The surface covered by the binder was a stretch of beta strand with its neighbouring loops, on the outer membrane protein assembly factor BamE from Enterococcus casseliflavus. The binder was a nanobody, numbered here sequentially along its chain rather than by an antibody scheme. Nothing here was measured: every structure and every effect on binding is a prediction.

The target, possibly a single domain of the protein: MPRRWNRTVTKDLLHQLQEGMSCDQVLEIMGGLPSWRLAILGVESNAWINQEGEAIIVTLSNRTVTGVTWHDQFSETEVK

The starting nanobody: QVQLQESGGGLVQAGGSLRLSCTVSGRTSSVPFMGWFRQAAGKGREFVAAMFLPLGETYHTDSVKGRFTISKDSAKNTMYLQMNSLKPEDTAVYYCAHQRGPYGDVDDLDNFNWGQGTQVTVSS

Modelled complex:
């Protein structure tokens, strides 16, 4: 199968993600690297964000998915 | 660059409470992560607590879990660390931190922008 890059973040992709998946399985479903990642205390939080501000957040522990969350108001603003 | 200003430190007896504030100005990174680190005299700077600002999800190191609470007031561009049941071991300079780029690790101090720090001293 051809590789997919920059897939649009959707609820259909969210529903393909399950706890227990490996990091490689998540990357294959999402079609590429996350927009944002932070490693905290042995946990990785990863976000794929589309242009509409919708996001899928995948949390991994020990390289295995432990949580998947949808967010529909992700935005960044300059803070003064 | 993001500018961070901490306040609220001081001297408190063991068992007491303090609330630290971090006021944020300037440009943020593409992914807004903010948190608190601390540095005891003669030791390295270590992670305390963090918030992923868009979702409000919080993270705490084990030694402060249940005692410290991170929160925000978006209208004031201010993040807080409520510290309860303080112990002498919590004595440190506390730093507000902002993740600089889209990929980071709390164990890599170069991944963050820092405030000047505020001293917290807990006496027995």

At the outset, the binder's CDR3 loop ran alongside the target strand, forming backbone hydrogen bonds with target Arg37 and Ala39. CDR1, CDR2 and the framework covered nearby side chains. Each mutant was compared with the parent sequence, meaning the best design up to that point.

## Mutant 1: Leu53 to Trp

The sequence containing Leu53 to Trp was predicted to bind more tightly, and it became the parent sequence. Neither side chain at this CDR2 position touched the target consistently. The new contacts lay elsewhere: binder Pro32 met target Phe74, binder Phe33 met target Ile40, and binder Leu55 met target Thr69. The larger ring may have helped indirectly, by settling the loops around it.

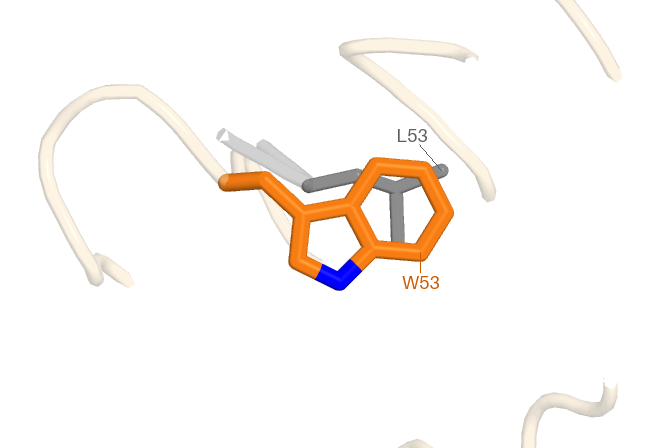
Leu53 to Trp, with the old binder laid onto the new pose, the old side chain gray and the new one orange; target residues, blue in these close-ups, are too distant to appear. Throughout, dashed lines are the polar contacts of just the one model drawn; the description keeps to bonds found in a majority of the models.

## Mutant 2: Leu55 to Tyr and Gly101 to Leu

For Leu55 to Tyr with Gly101 to Leu, the takeaway was that predicted binding held about steady, so the parent sequence stayed. In CDR2, the leucine had rested on target Ile57 and Thr69, whereas the tyrosine lay against target His71. Position 101 in CDR3 only grazed target Trp36, before and after. The binder shifted and its Tyr59 gained a hydrogen bond to target Ser45, but the rearrangement apparently just traded one set of contacts for another.

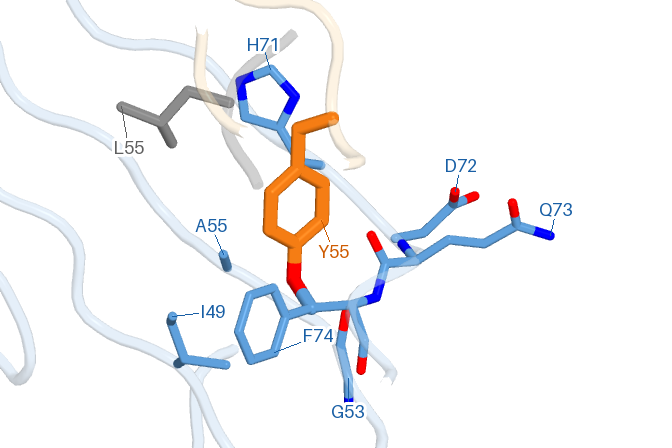
Leu55 to Tyr, with the old binder laid onto the new pose, near target Ile49, His71 and Phe74.

## Mutant 3: Phe33 to Arg

Introduced into CDR1, Phe33 to Arg compromised the predicted affinity and was dropped. The phenylalanine had covered target Leu38 and Ile40. The arginine left both for target Trp36, while neighbouring binder Pro32 lost its hold on target Trp36 and Phe74. A flexible, charged side chain was probably a poor replacement for a ring on that greasy patch.

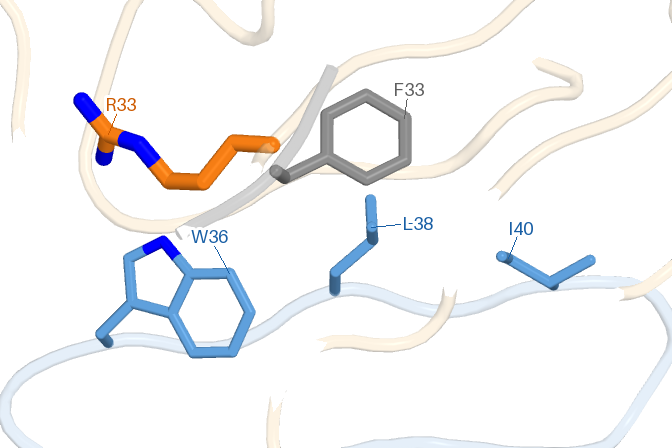
Phe33 to Arg, with target Trp36, Leu38 and Ile40.

## Mutant 4: Arg27 to Leu and Gly104 to Ile

Tested together, Arg27 to Leu and Gly104 to Ile came out ahead of the parent sequence in the prediction, and both were carried forward. Position 27 in CDR1 gave up its contact with target Thr77. In CDR3, the isoleucine kept the glycine's backbone hydrogen bonds to target Arg37 and Ala39 and added side-chain packing against target Leu38. The binder also shifted, bringing its Trp53 onto target Glu78 and its Tyr59 onto target Leu38. Isoleucine favors strand geometry, which offers a plausible explanation, although the paired change left the credit unassigned.

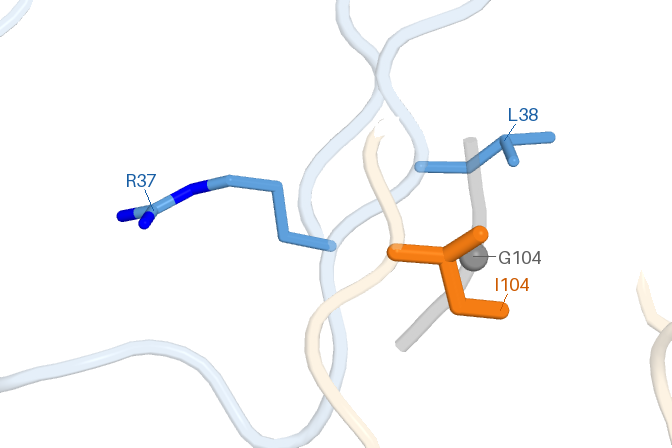
Gly104 to Ile, with target Arg37 and Leu38.

## Mutant 5: Ser30 to Arg and Tyr103 to Met

With Ser30 to Arg and Tyr103 to Met, modelled recognition of the target deteriorated, and neither was kept. In CDR1, the arginine settled against target Thr77, which the serine had only brushed. In CDR3, the tyrosine had lain against target Pro34, Trp36 and Arg37 and hydrogen-bonded to the Pro34 backbone. Methionine retained only the Arg37 contact. Losing the broad ring seemed the likelier cost, though the pose also moved.

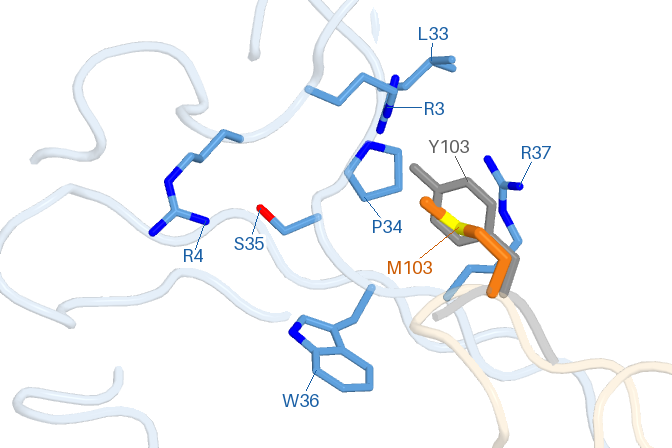
Tyr103 to Met, with target residues including Pro34, Trp36 and Arg37.

## Mutant 6: Met34 to Leu and Gln99 to Asn

The sequence containing Met34 to Leu and Gln99 to Asn was computed to bind more tightly and took over as the parent sequence. Neither position, in CDR1 and CDR3 respectively, had a lasting target contact before or after. A hydrogen bond did appear between binder framework Ser74 and target Glu78, but the contacts did not reveal how either substitution might have helped.

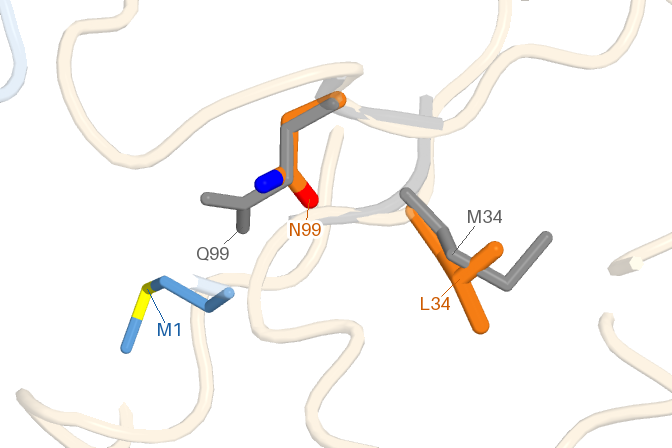
Gln99 to Asn and Met34 to Leu, with target Met1.

## Mutant 7: Tyr103 to Val

The verdict on Tyr103 to Val was that predicted binding deteriorated, so tyrosine stayed. The short valine hardly reached target Arg37, and it lost both the packing on target Pro34 and Trp36 and the hydrogen bond. Because this substitution came alone, it showed that the tyrosine mattered in the model. Being hydrophobic was apparently not enough without the reach of a ring.

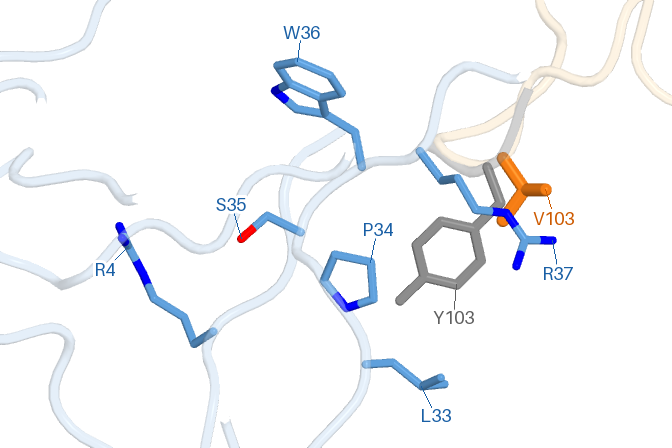
Tyr103 to Val, with target residues including Pro34, Trp36 and Arg37.

## Mutant 8: Leu55 to Val and Tyr103 to Asn

Introduced together, Leu55 to Val and Tyr103 to Asn lowered the expected affinity and were discarded. Binder Leu55 had reached target Trp36 and Ile57, while valine merely skimmed Ile57. Binder Asn103 made a hydrogen bond to target Arg37 but gave up the tyrosine's contacts. Both substitutions removed nonpolar surface, and the new polar contact evidently did not compensate.

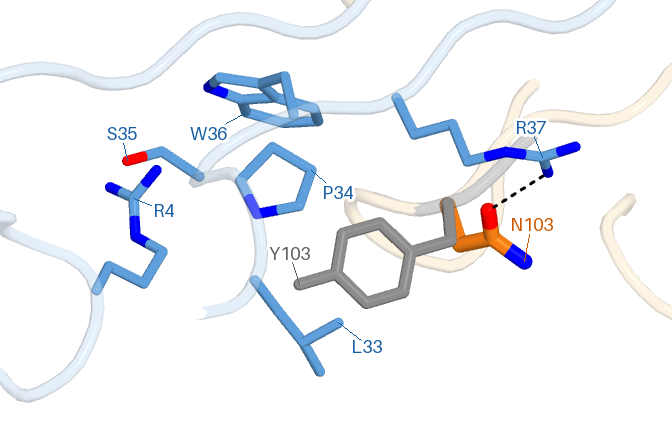
Tyr103 to Asn, with target residues including Pro34, Trp36 and Arg37.

## Mutant 9: Leu27 to Phe

When Leu27 to Phe was modelled, it came out roughly level with the parent sequence, which was retained. Neither side chain held a steady contact with the target. An aromatic ring presumably had little to offer at this CDR1 position, where it found nothing to lie against.

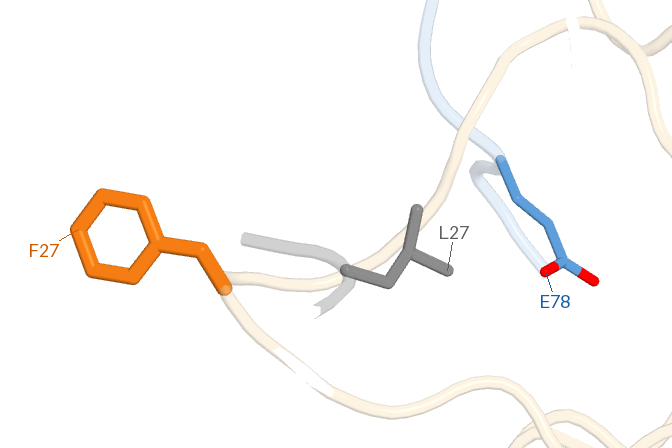
Leu27 to Phe, with target Glu78.

## Mutant 10: Tyr59 to Leu

Once Tyr59 to Leu was made, predicted recognition deteriorated sharply, and the substitution was rejected. This CDR2 tyrosine had spanned a hydrophobic cluster formed by target Leu38, Ile40 and Leu41. Leucine reached only Ile40. It matched the patch in chemistry but was probably too small to cover it.

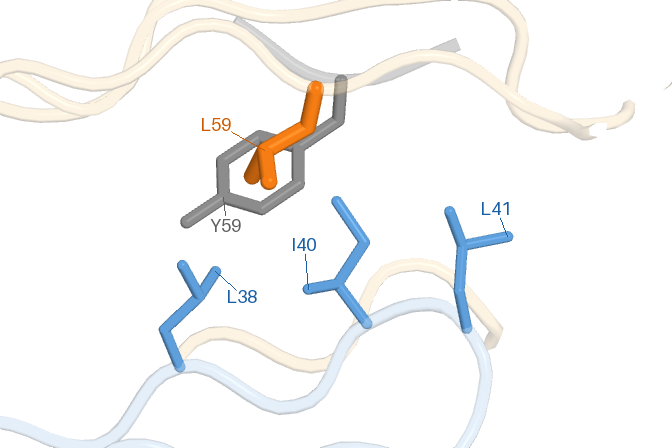
Tyr59 to Leu, with target Leu38, Ile40 and Leu41.

## Mutant 11: Phe52 to Asn

The sequence containing Phe52 to Asn was predicted to bind more loosely and was set aside. The CDR2 phenylalanine had bridged target Trp36 and Leu38, while asparagine touched only Leu38. Target Glu78 also lost its contact with binder Trp53 and its salt bridge with binder Lys72. A small amide likely shielded this nonpolar surface poorly, and new contacts elsewhere did not make up the difference.

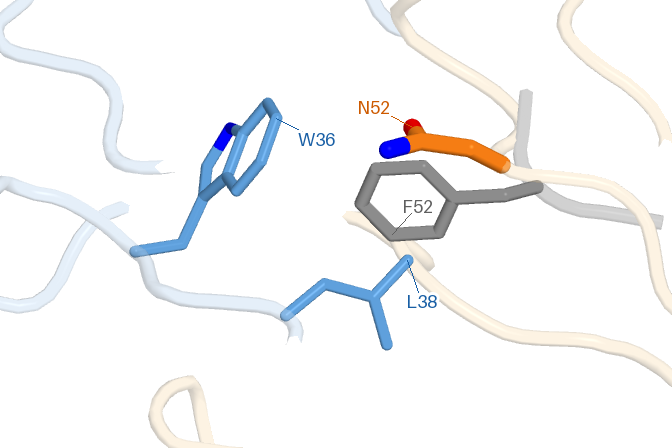
Phe52 to Asn, with target Trp36 and Leu38.

## Mutant 12: Pro32 to Arg and Phe33 to Leu

For Pro32 to Arg with Phe33 to Leu, the takeaway was a large fall in predicted binding, and neither was kept. Binder Arg32 lay against target Trp36 and formed a salt bridge with target Glu76, which the proline had scarcely touched. Binder Leu33, however, lost the phenylalanine's contact with target Leu38 and only grazed target Ile40. The pose shifted, and CDR2 lost contacts with target Ile57, Phe74 and Glu78. Although binder Asp105 also gained a salt bridge, with target Arg37, charge pairing seemed a poor exchange for the lost packing.

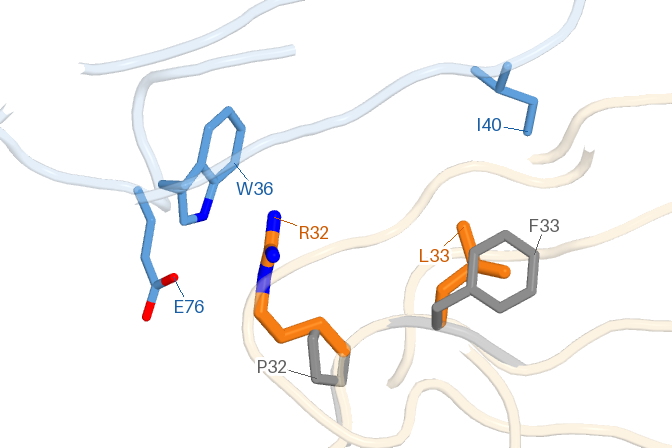
Pro32 to Arg and Phe33 to Leu, with the old binder laid onto the new pose, near target Trp36, Ile40 and Glu76.

## Mutant 13: Gly56 to Asp

Introduced into CDR2, Gly56 to Asp improved the computed affinity, giving a new parent sequence. Neither residue made a stable target contact. Elsewhere, binder Leu27 and Pro32 gained target Val79, and binder Val31 gained target Trp36. Binder Leu55 left target Ile57, and the salt bridge from binder Lys72 to target Glu78 disappeared. The aspartate may have altered the loop's preferred shape and so helped seat neighbouring CDR1.

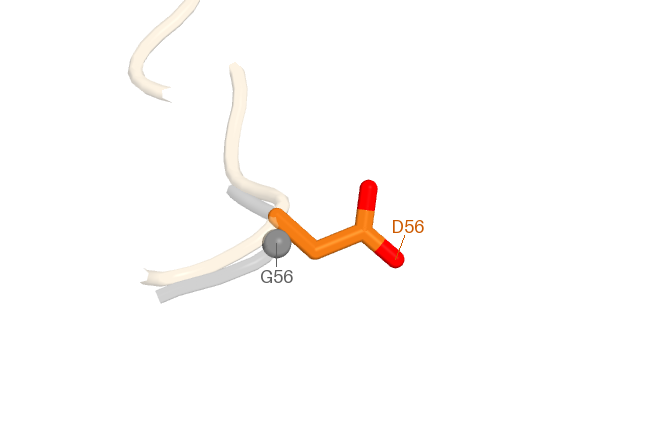
Gly56 to Asp, with no target residue near enough to be drawn.

## Mutant 14: Trp53 to Tyr and Ile104 to Thr

Modelled together, Trp53 to Tyr and Ile104 to Thr fell behind the parent sequence and were dropped. Binder Trp53 had by now been lying against target Glu78 and Val79, with a hydrogen bond to the Glu78 backbone. Tyrosine kept only the Glu78 packing. Binder Thr104 preserved the backbone pairing and the contact with target Leu38, but offered a more polar surface. Several CDR1 contacts also vanished, and either substitution could have been responsible.

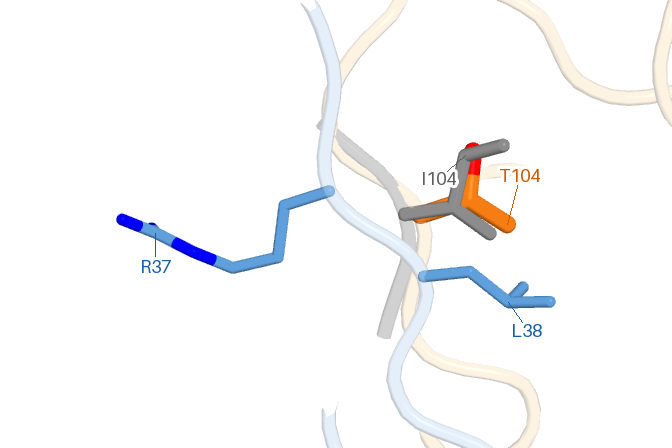
Ile104 to Thr, with target Arg37 and Leu38.

## Mutant 15: Pro32 to Ser and Tyr103 to Phe

With Pro32 to Ser and Tyr103 to Phe, predicted recognition continued essentially unaltered, and the parent sequence remained. Binder position 32 lost target Val79, while binder Ser30 gained a hydrogen bond to target Glu76. Binder Phe103 could not make the tyrosine's hydrogen bond, yet it still covered target Pro34, Trp36 and Arg37. Set beside methionine, valine and asparagine, this suggested that the ring mattered more than the hydroxyl, although the accompanying substitution could have masked a small cost.

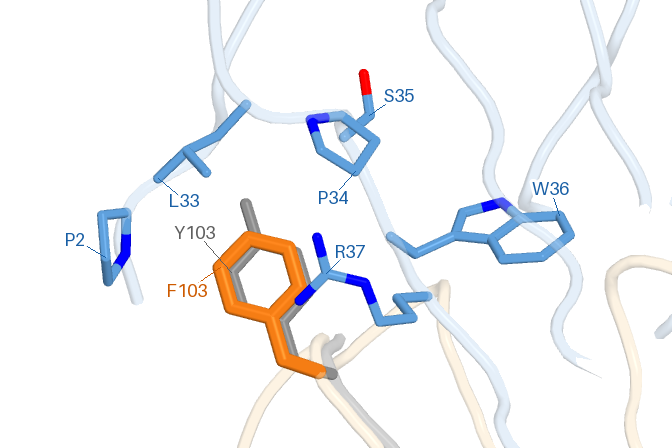
Tyr103 to Phe, with target residues including Pro34, Trp36 and Arg37.

## Mutant 16: Tyr59 to Gln

The sequence containing Tyr59 to Gln was predicted to bind far more loosely and was rejected. Like leucine before it, glutamine kept target Ile40 but lost target Leu38 and Leu41. CDR1 contacts with target Trp36, Ile40 and Val79 went too. That polar and nonpolar replacements fared alike pointed to the size and flat shape of the tyrosine as its likely advantage.

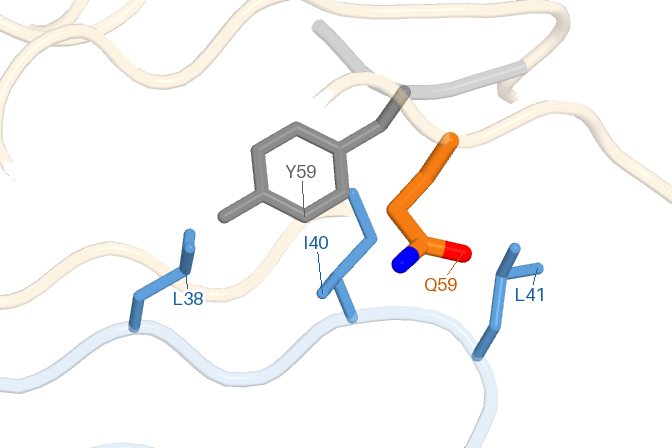
Tyr59 to Gln, with target Leu38, Ile40 and Leu41.

## Mutant 17: Val31 to Leu and Val106 to Pro

The upshot of Val31 to Leu with Val106 to Pro was a steep drop in modelled binding, so both valines stayed. In CDR1, the leucine lost the valine's contact with target Trp36. In CDR3, the proline still touched target Ile40, but the backbone hydrogen bond to target Ala39 was gone and the pose shifted. Proline has no backbone amide hydrogen to donate, so broken strand pairing was a likely cause, though it was not tested separately.

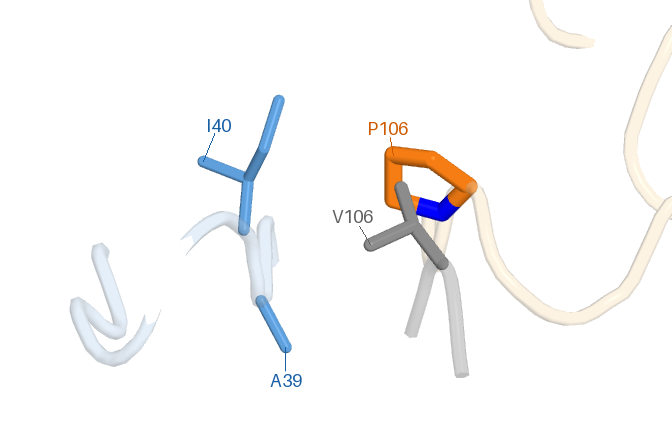
Val106 to Pro, with target Ala39 and Ile40.

## Mutant 18: Ile104 to Leu

Introduced alone, Ile104 to Leu severely compromised the predicted affinity and was not kept. Leucine maintained the backbone bonds to target Arg37 and Ala39 and the packing on target Leu38, so the local contacts did not explain the size of the loss. Farther away, binder Val31 left target Trp36 and binder Pro32 left target Val79. With glycine and threonine also appearing in weaker designs, the position may have needed a side chain that was both hydrophobic and branched next to the backbone.

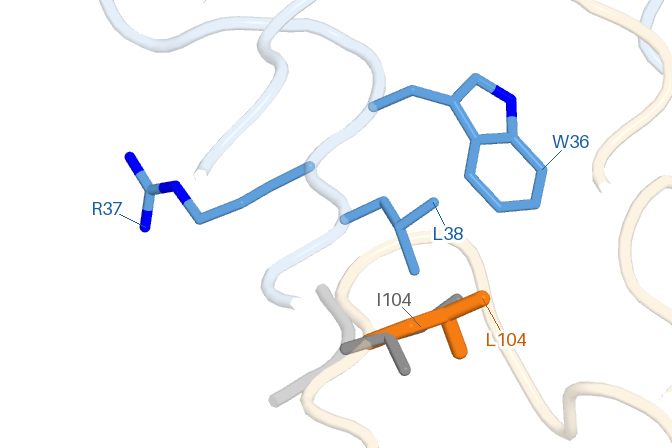
Ile104 to Leu, with target Trp36, Arg37 and Leu38.

## Mutant 19: Tyr59 to Leu

Tested again, now in a parent sequence carrying Asp56, Tyr59 to Leu came out far behind in the prediction and was discarded. Leucine once more touched target Ile40 without reaching target Leu38 or Leu41, and CDR1 lost the same contacts as with glutamine. The preference for tyrosine thus held in both backgrounds.

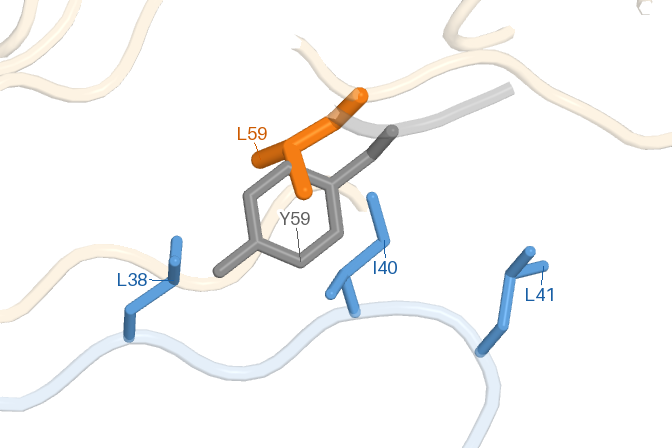
Tyr59 to Leu, with target Leu38, Ile40 and Leu41.

## The resulting design and its target

The best design overall was mutant 13, which carried Arg27 to Leu, Met34 to Leu, Leu53 to Trp, Gly56 to Asp, Gln99 to Asn and Gly104 to Ile. It was predicted to bind far better than the starting nanobody, and its interface was modelled with confidence.

Its sequence: QVQLQESGGGLVQAGGSLRLSCTVSGLTSSVPFLGWFRQAAGKGREFVAAMFWPLDETYHTDSVKGRFTISKDSAKNTMYLQMNSLKPEDTAVYYCAHNRGPYIDVDDLDNFNWGQGTQVTVSS

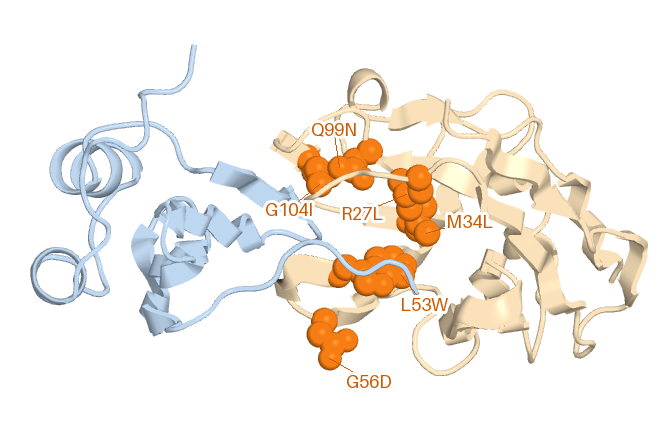
The whole final complex, with the target pale blue, the binder pale orange and the side chains that differ from the start as orange spheres.

So what did this target want from a binder? The predictions favored a CDR3 paired backbone to backbone with target Arg37 and Ala39, through binder Pro102, Ile104 and Val106. Along that stretch, they preferred isoleucine at 104 and an aromatic ring at 103, spread over target Pro34, Trp36 and Arg37.

They also favored broad aromatic cover for the target's hydrophobic side chains. Binder Tyr59 spanned target Leu38, Ile40 and Leu41, binder Phe33 covered target Leu38 and Ile40, and binder Phe52 bridged target Trp36 and Leu38. At the edge, binder Trp53 met target Glu78 and Val79. Binder Asp56, and Leu34 with Asn99 as a pair, were favored without touching the target steadily, perhaps through loop shape.

The predictions argued against smaller or non-aromatic replacements for those rings, against leucine at binder position 104, and probably against proline at 106. Mutants that gained salt bridges or hydrogen bonds while giving up aromatic packing were predicted to bind less well.